The target was a nuclear transport factor 2 family protein from Hyphomicrobiales.

Target sequence: MPMFEDQIWRSEERLWLEGPAAYGELLHELCVMVFPAPVGILQGDAIIESLRGVPRWQGVTMTDKLLREPNSDTAMLAYKAEGRRQGSPPYHAYCSSSYVRRGDRWQMTHHQQTPAG

Starting minibinder: SETDAEQLERLMARGGPAAEEEMMAVIRKHYLREMQGAQPPPEEQRAFYRALRRVKRYFRRNGSEYAAELPVD

Predicted starting complex, target first:
């Protein structure tokens, strides 16, 4: 059972629930994030800046989890997310992410959300 | 200070390509904050979506392709 898979899934969860410090730790400097219109594509400092003063999701449940390793230094994730916050209906999306190995750490290089209604 | 809805109304009144770019920046920021987990007060949210529908009609009247990016009727 590869321990890095647990690390990657915990990183994915932290990126839903935690703020700028976690992003500074977990995002690759070349990371690109893709959100539904009208938000679109974010990269670089705009990703971390978008989190300032924002309460994060209070909970996330990830199902239909899939992890693939194109090579020993690359991981691709797919899953269905349920994002929760008090006082609102849950947010559902199919998500994909990619990570690369940097030493003993894995950093996110791509994340995309497709709302599931 | 000025709400997102009030800012959109002011920008529509001003008009022009620069105002359209500023309107999109306001809208994208509003949606991004929600996608990051923010929950605006209900009255501000209602006002925002009312203004947004007016912005979409404004874009349609001016032939702006931005109209298609706005997920409202």
């Amino acid at each position: 059972m590869p321990m890095f898979e647990d690390q990657i899934w915990r990183s994915e969860e932290r990126l839903w629930l935690e703020g700028p410090a976690a992003y500074g730790e977990l995002l690759h400097e070349l990371c690109v994030m893709v959100f539904p219109a009208p938000v679109g594509i974010l990269q670089g400092d705009a990703i971390i800046e978008s989190l300032r003063g924002v309460p994060r999701w209070q909970g996330v449940t990830m199902t239909d989890k899939l992890l693939r390793e194109p090579n020993s230094d690359t991981a691709m994730l797919a899953y269905k997310a349920e994002g929760r916050r008090q006082g609102s209906p849950p947010y559902h999306a199919y998500c994909s992410s990619s990570y690369v190995r940097r030493g003993d750490r894995w950093q996110m290089t791509h994340h995309q959300q497709t709302p599931a209604g | 200070s000025e709400t997102d809805a009030e800012q959109l109304e002011r920008l529509m009144a001003r008009g022009g390509p620069a105002a359209e770019e500023e309107m999109m920046a306001v809208i994208r920021k509003h949606y991004l904050r929600e996608m990051q987990g923010a929950q605006p007060p209900p009255e501000e949210q209602r006002a925002f979506y009312r203004a947004l529908r007016r912005v979409k009609r404004y874009f349609r009247r001016n032939g702006s392709e931005y109209a298609a990016e706005l997920p409202v009727d």

Every structure and binding outcome here was predicted by computation, and none was measured.

The predicted affinity conferred by the first edit, M24I, roughly equaled that of the starting binder, which stayed as the baseline. M24, in the binder's second helix, only grazed the target's P38, and isoleucine made no lasting contact, so there was probably little to lose.

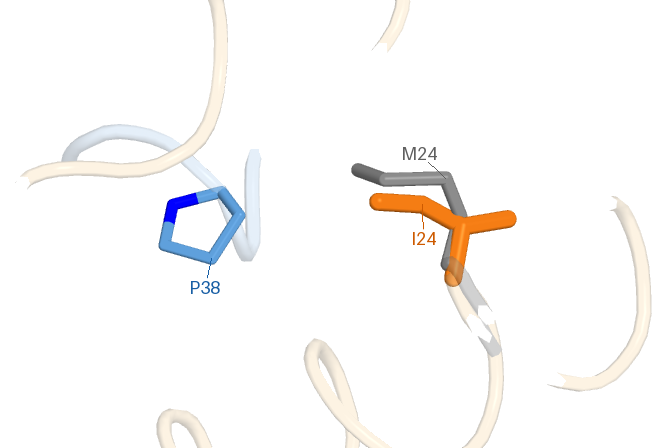
M24I beside target P38, with the old side chain in gray, the new one in orange and the target in blue. Dashes in these pictures mark polar contacts in a single prediction; the text follows the consensus of the predictions, so the two can differ.

It would seem that I27L/M35P left predicted affinity far lower than the baseline's. Both edits fell in helix 2. The binder's M35 had nestled against target F35, P36 and Y91, with a backbone hydrogen bond to W57. Proline touched W57 and Y91 but lost that bond, as might be expected of a residue with no backbone NH. At binder position 27, leucine only brushed target P38, where isoleucine had sat snugly. The whole binder shifted, and its L32 came away from target F35 and L42. Proline was a natural suspect, though the two edits were not separated.

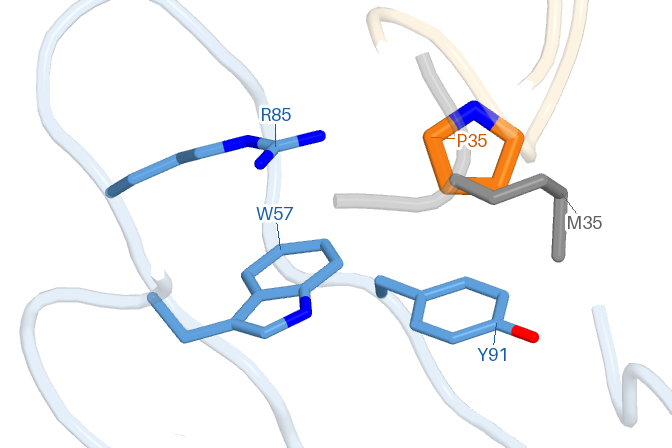
M35P with target W57, R85 and Y91, the old binder overlaid on the new pose.

E34D/P71D was evaluated for its effect on binding, and the prediction was unfavorable. In helix 2, aspartate kept E34's backbone hydrogen bond to target R85 and added a salt bridge to it. In the binder's tail, P71 had rested against target P38. D71 let go, and the neighboring L70 moved in. Losing the nonpolar contact between the prolines may have outweighed the new charge pair.

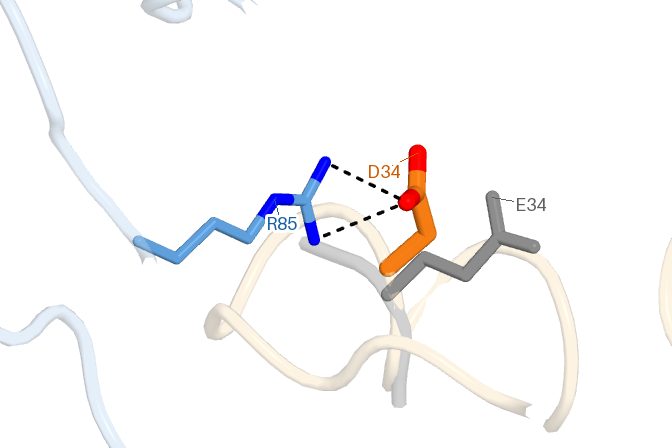
E34D beside target R85.

Y31I/E69L, applied to the baseline, yielded a far looser binder in the prediction. Locally, little changed: position 31 in helix 2 still leaned on target P38, and position 69 in helix 4 still skimmed the surface. But the binder moved as a whole. Its I27 and R28 lost their packing against P38, and its L32 left target L42. New polar contacts, including a salt bridge from binder K29 to target E49, apparently did not compensate. Either edit could have been responsible.

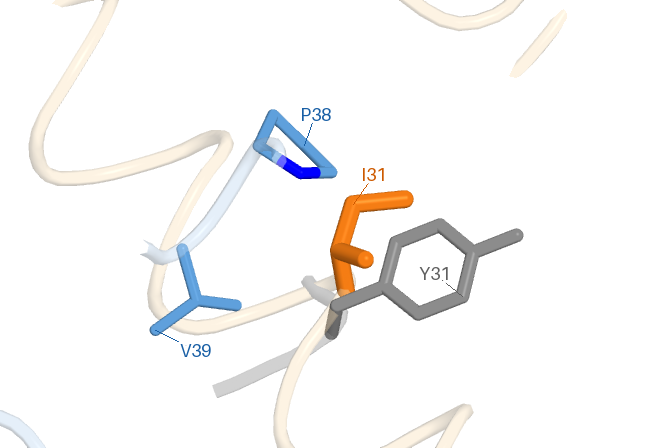
Y31I with target P38 and V39.

The modelled interface after E34D/P71L was plausibly far less stable than the baseline's. Binder D34 again formed a salt bridge with target R85, while L71 failed to hold target P38, and the binder's I27 lost its grip there too. This design differed from E34D/P71D only at position 71, suggesting that a greasy side chain was no substitute for proline and its rigid backbone.

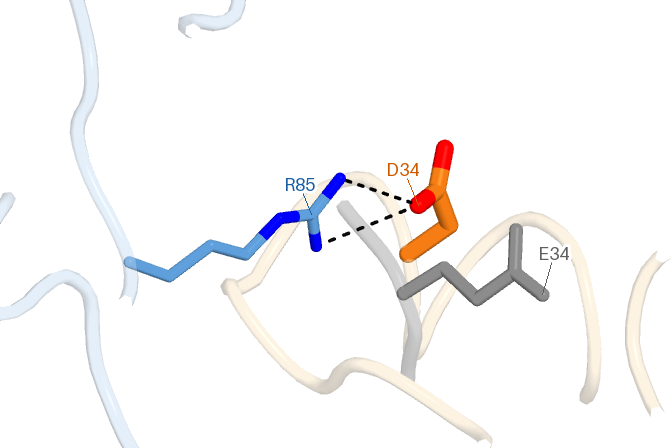
E34D, from the E34D/P71L design, beside target R85.

The model suggested that I27P left affinity about where it was. Close contact between binder position 27 and target P38 faded to a light touch. Proline usually disrupts a helix, so its tolerance here was surprising, and it implied that the isoleucine contributed little to binding. The baseline stayed unchanged.

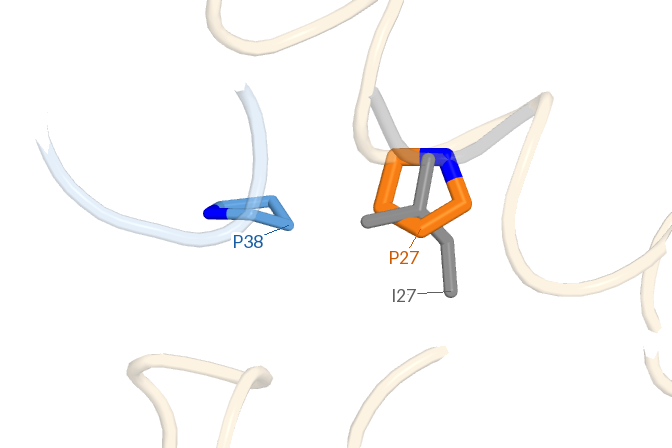
I27P next to target P38.

The predicted affinity conferred by E69F trailed that of the baseline. The binder's E69 had hovered at the edge of target A37 and P38, and phenylalanine settled against A37. Closer packing did not bring a better design, and the contacts did not explain the decline.

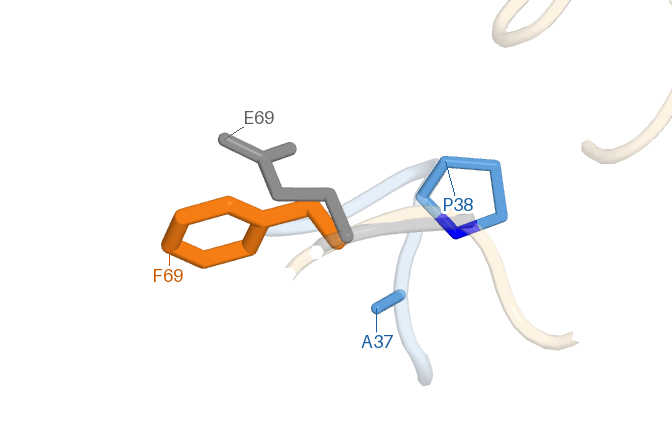
E69F with target A37 and P38.

It would seem that R28H left computed affinity lower. From helix 2, arginine had both hydrogen-bonded to the backbone of target P38 and lain against that residue. Histidine kept only the bond. Binder I27 also slipped off P38, and binder L32 off target F35. Arginine's long, partly nonpolar stem probably provided a fit that the shorter ring could not.

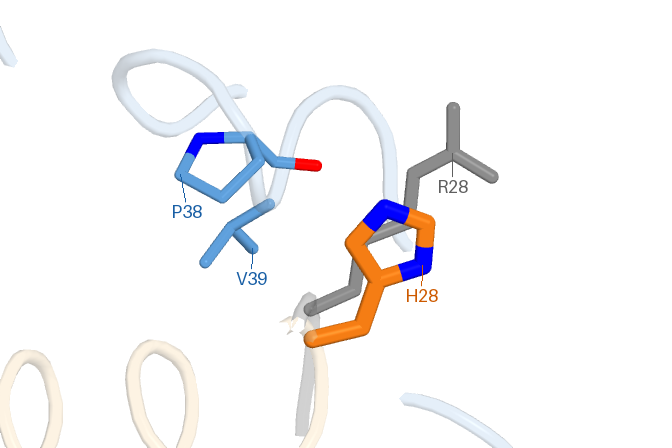
R28H with target P38 and V39.

Q7R/Q36L was evaluated next, and the predicted effect on binding was favorable. Position 7, in helix 1, had no lasting contact with the target before or after. At the end of helix 2, Q36 had hydrogen-bonded to target S50 and touched L51. Leucine gave up that bond, packed against both residues and kept the backbone hydrogen bond to target R56. A polar group must shed water to enter an interface, so a nonpolar side chain may have suited this spot better, though a contribution from Q7R could not be excluded. Both edits were carried into the new baseline.

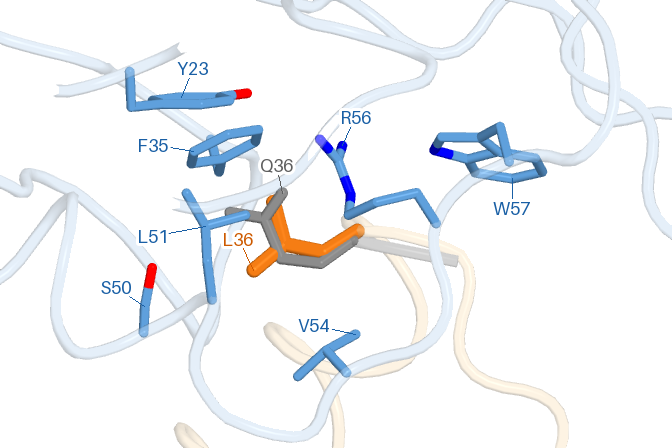
Q36L among target Y23, F35, S50, L51, V54, R56 and W57.

M35F, applied to this new baseline, yielded a binder predicted to be tighter still. The methionine had been touching the target's F35 and Y91. Phenylalanine kept those contacts and the backbone hydrogen bond to target W57, and also reached target P36 and V39. Next door, binder L36 gained contact with the target's F35. This nonpolar patch may have preferred a strongly hydrophobic side chain less flexible than methionine. M35F joined the baseline.

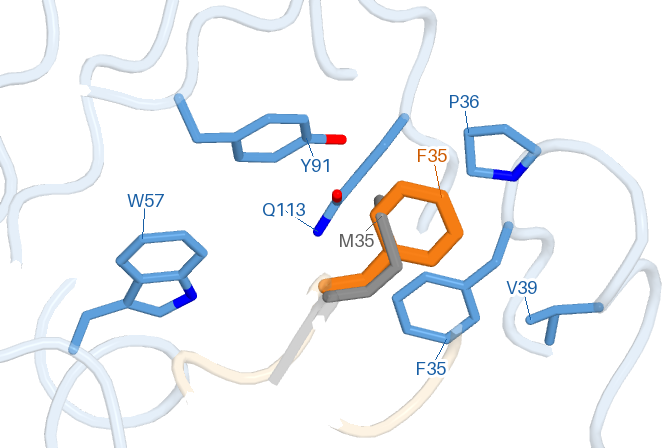
Binder edit M35F among target F35, P36, V39, W57, Y91 and Q113.

The predicted interface after L70Y was plausibly less stable. In the binder's tail, L70 had only brushed target P38. Tyrosine pressed against it, but binder P71 lost its own place there. The bulky ring seemed to have displaced a more useful contact, and a new hydrogen bond from binder Q39 to the backbone of target G87 did not make up the difference.

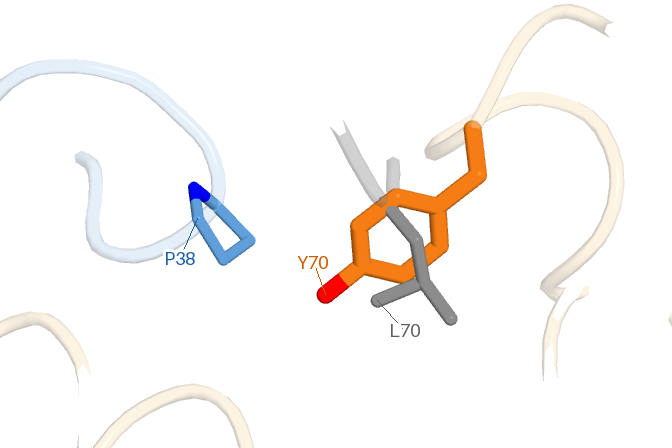
L70Y beside target P38.

The model suggested that E69V left affinity essentially unchanged. Like the binder's glutamate, valine only skimmed target A37 and P38, so the negative charge appeared to matter little. The edit was not kept.

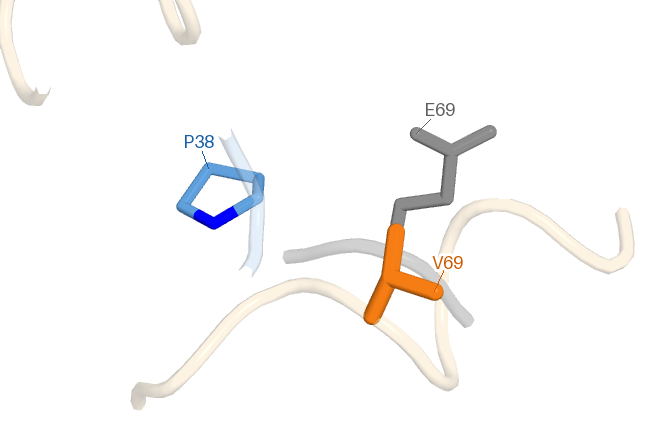
E69V near target P38.

The computed affinity conferred by E34Q about equaled that of the baseline, which stayed in place. In this background, the binder's E34 made only glancing contact with target W57, and glutamine did the same. Here too, the charge seemed dispensable.

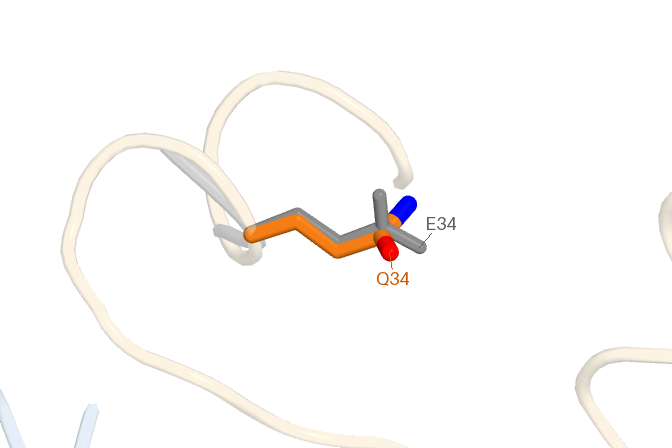
E34Q, with no target residue close enough to be drawn.

It would seem that P71S left predicted affinity lower. Serine lost the tail's contact with target P38, and binder L70 took up the position, just as it had in the design with P71D. This time the edit came alone, giving more direct evidence that the proline mattered. Its ring may have both supplied a nonpolar surface and held the tail in shape.

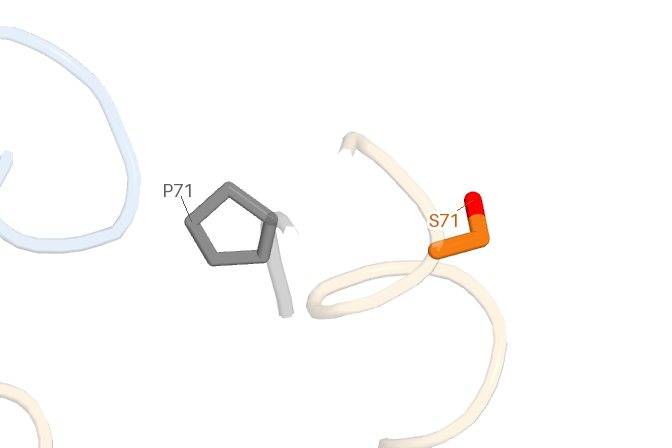
P71S with the old binder overlaid on the new pose and no target residue near enough to draw.

E69A was evaluated for its effect on binding, and the computed call was neutral, so the baseline stood. Alanine remained on the fringe of target A37 and P38. With glutamate, valine and alanine all faring alike, binder position 69 seemed to offer little, although the larger phenylalanine had done harm in the starting binder.

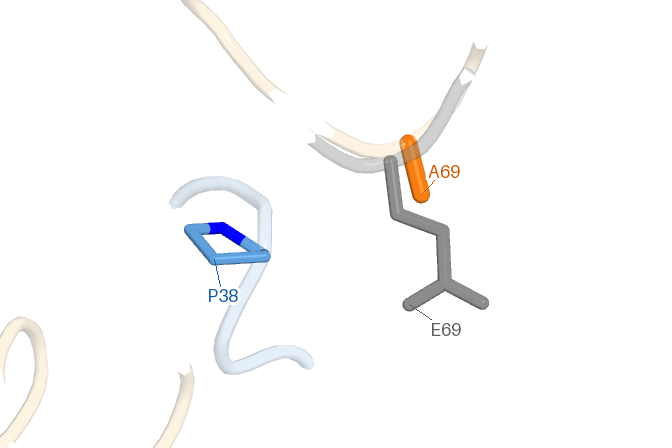
E69A near target P38.

L32S/F35L, applied to the baseline, yielded a binder expected to be far looser. From helix 2, L32 had fitted against target F35, V39, L42 and S50, whereas the small, polar serine reached only V39. At binder position 35, leucine lost target P36 but retained the other contacts, and binder L36 came away from the target's F35. Together, the edits stripped much of the cover from a largely hydrophobic patch, which probably accounted for the drop.

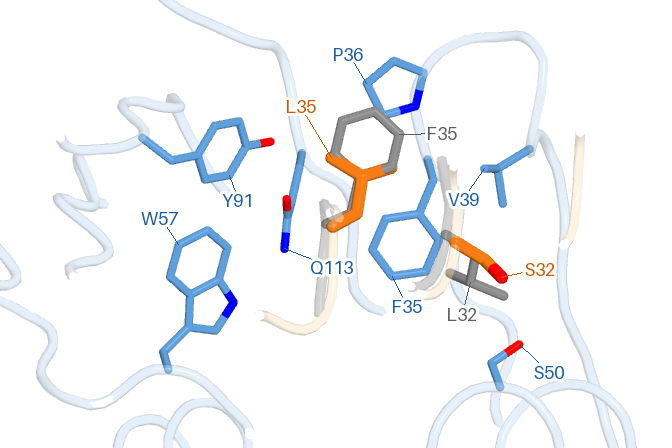
Binder edits L32S and F35L among target F35, P36, V39, S50, W57, Y91 and Q113.

The modelled interface after F35L alone was plausibly as stable as before, and the baseline kept its phenylalanine. This pointed to L32S as the main cause of the previous loss. Leucine held on to target F35 and Y91 and the backbone hydrogen bond to W57, but gave up P36 and V39, while binder L36 again left the target's F35. Those were the very contacts M35F had added, so they could not by themselves explain phenylalanine's advantage over methionine.

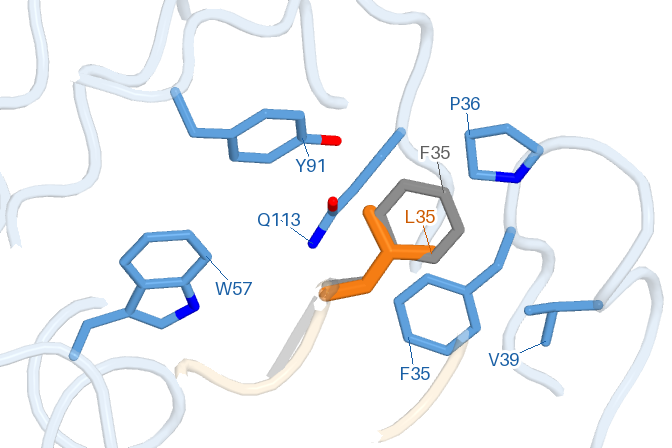
Binder edit F35L among target F35, P36, V39, W57, Y91 and Q113.

The model suggested that Q39E left affinity about where it was. In the loop after helix 2, Q39 had lain against target R85 and S88 and hydrogen-bonded to S88. Glutamate preserved the bond and lay against G87 and S88 instead. Its new charge formed no salt bridge with R85, and the edit was not carried forward.

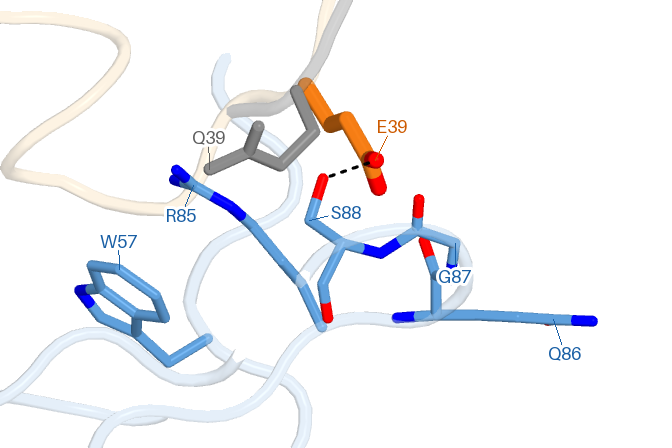
Q39E with target W57, R85, Q86, G87 and S88.

The best design overall was Q7R/M35F/Q36L, which had a confidently modelled interface and was predicted to bind better than the starting binder.

Final sequence: SETDAERLERLMARGGPAAEEEMMAVIRKHYLREFLGAQPPPEEQRAFYRALRRVKRYFRRNGSEYAAELPVD

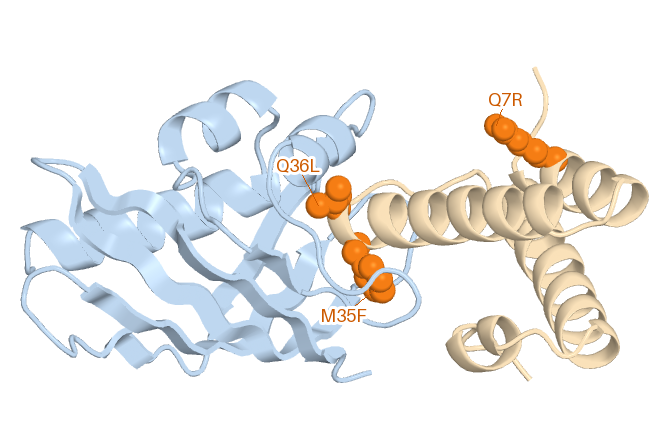
The whole final complex, with the target in pale blue, the binder in pale orange and the side chains that differ from the start as orange spheres.

For this target, the predictions favored a hydrophobic face on helix 2, built from binder positions 32, 35 and 36. That meant leucine at 32 against target F35, V39, L42 and S50, and phenylalanine or leucine at 35 against target F35 and Y91. It probably also meant leucine at 36 against target S50 and L51, though that edit was only tried with Q7R. Around this core, the binder's backbone hydrogen-bonded to target R56, W57 and R85, and either glutamine or glutamate at 39 bonded to target S88.

The other anchor was target P38, held by binder R28, Y31 and P71. The predictions favored keeping the long arginine and the rigid proline, with less certain support for the tyrosine, which was only changed in a pair. They argued against a small polar residue at 32, bulky aromatics at 69 or 70 and, tentatively, proline at 35. Removing a charge at 34 or 69, or adding one at 39, brought no predicted gain.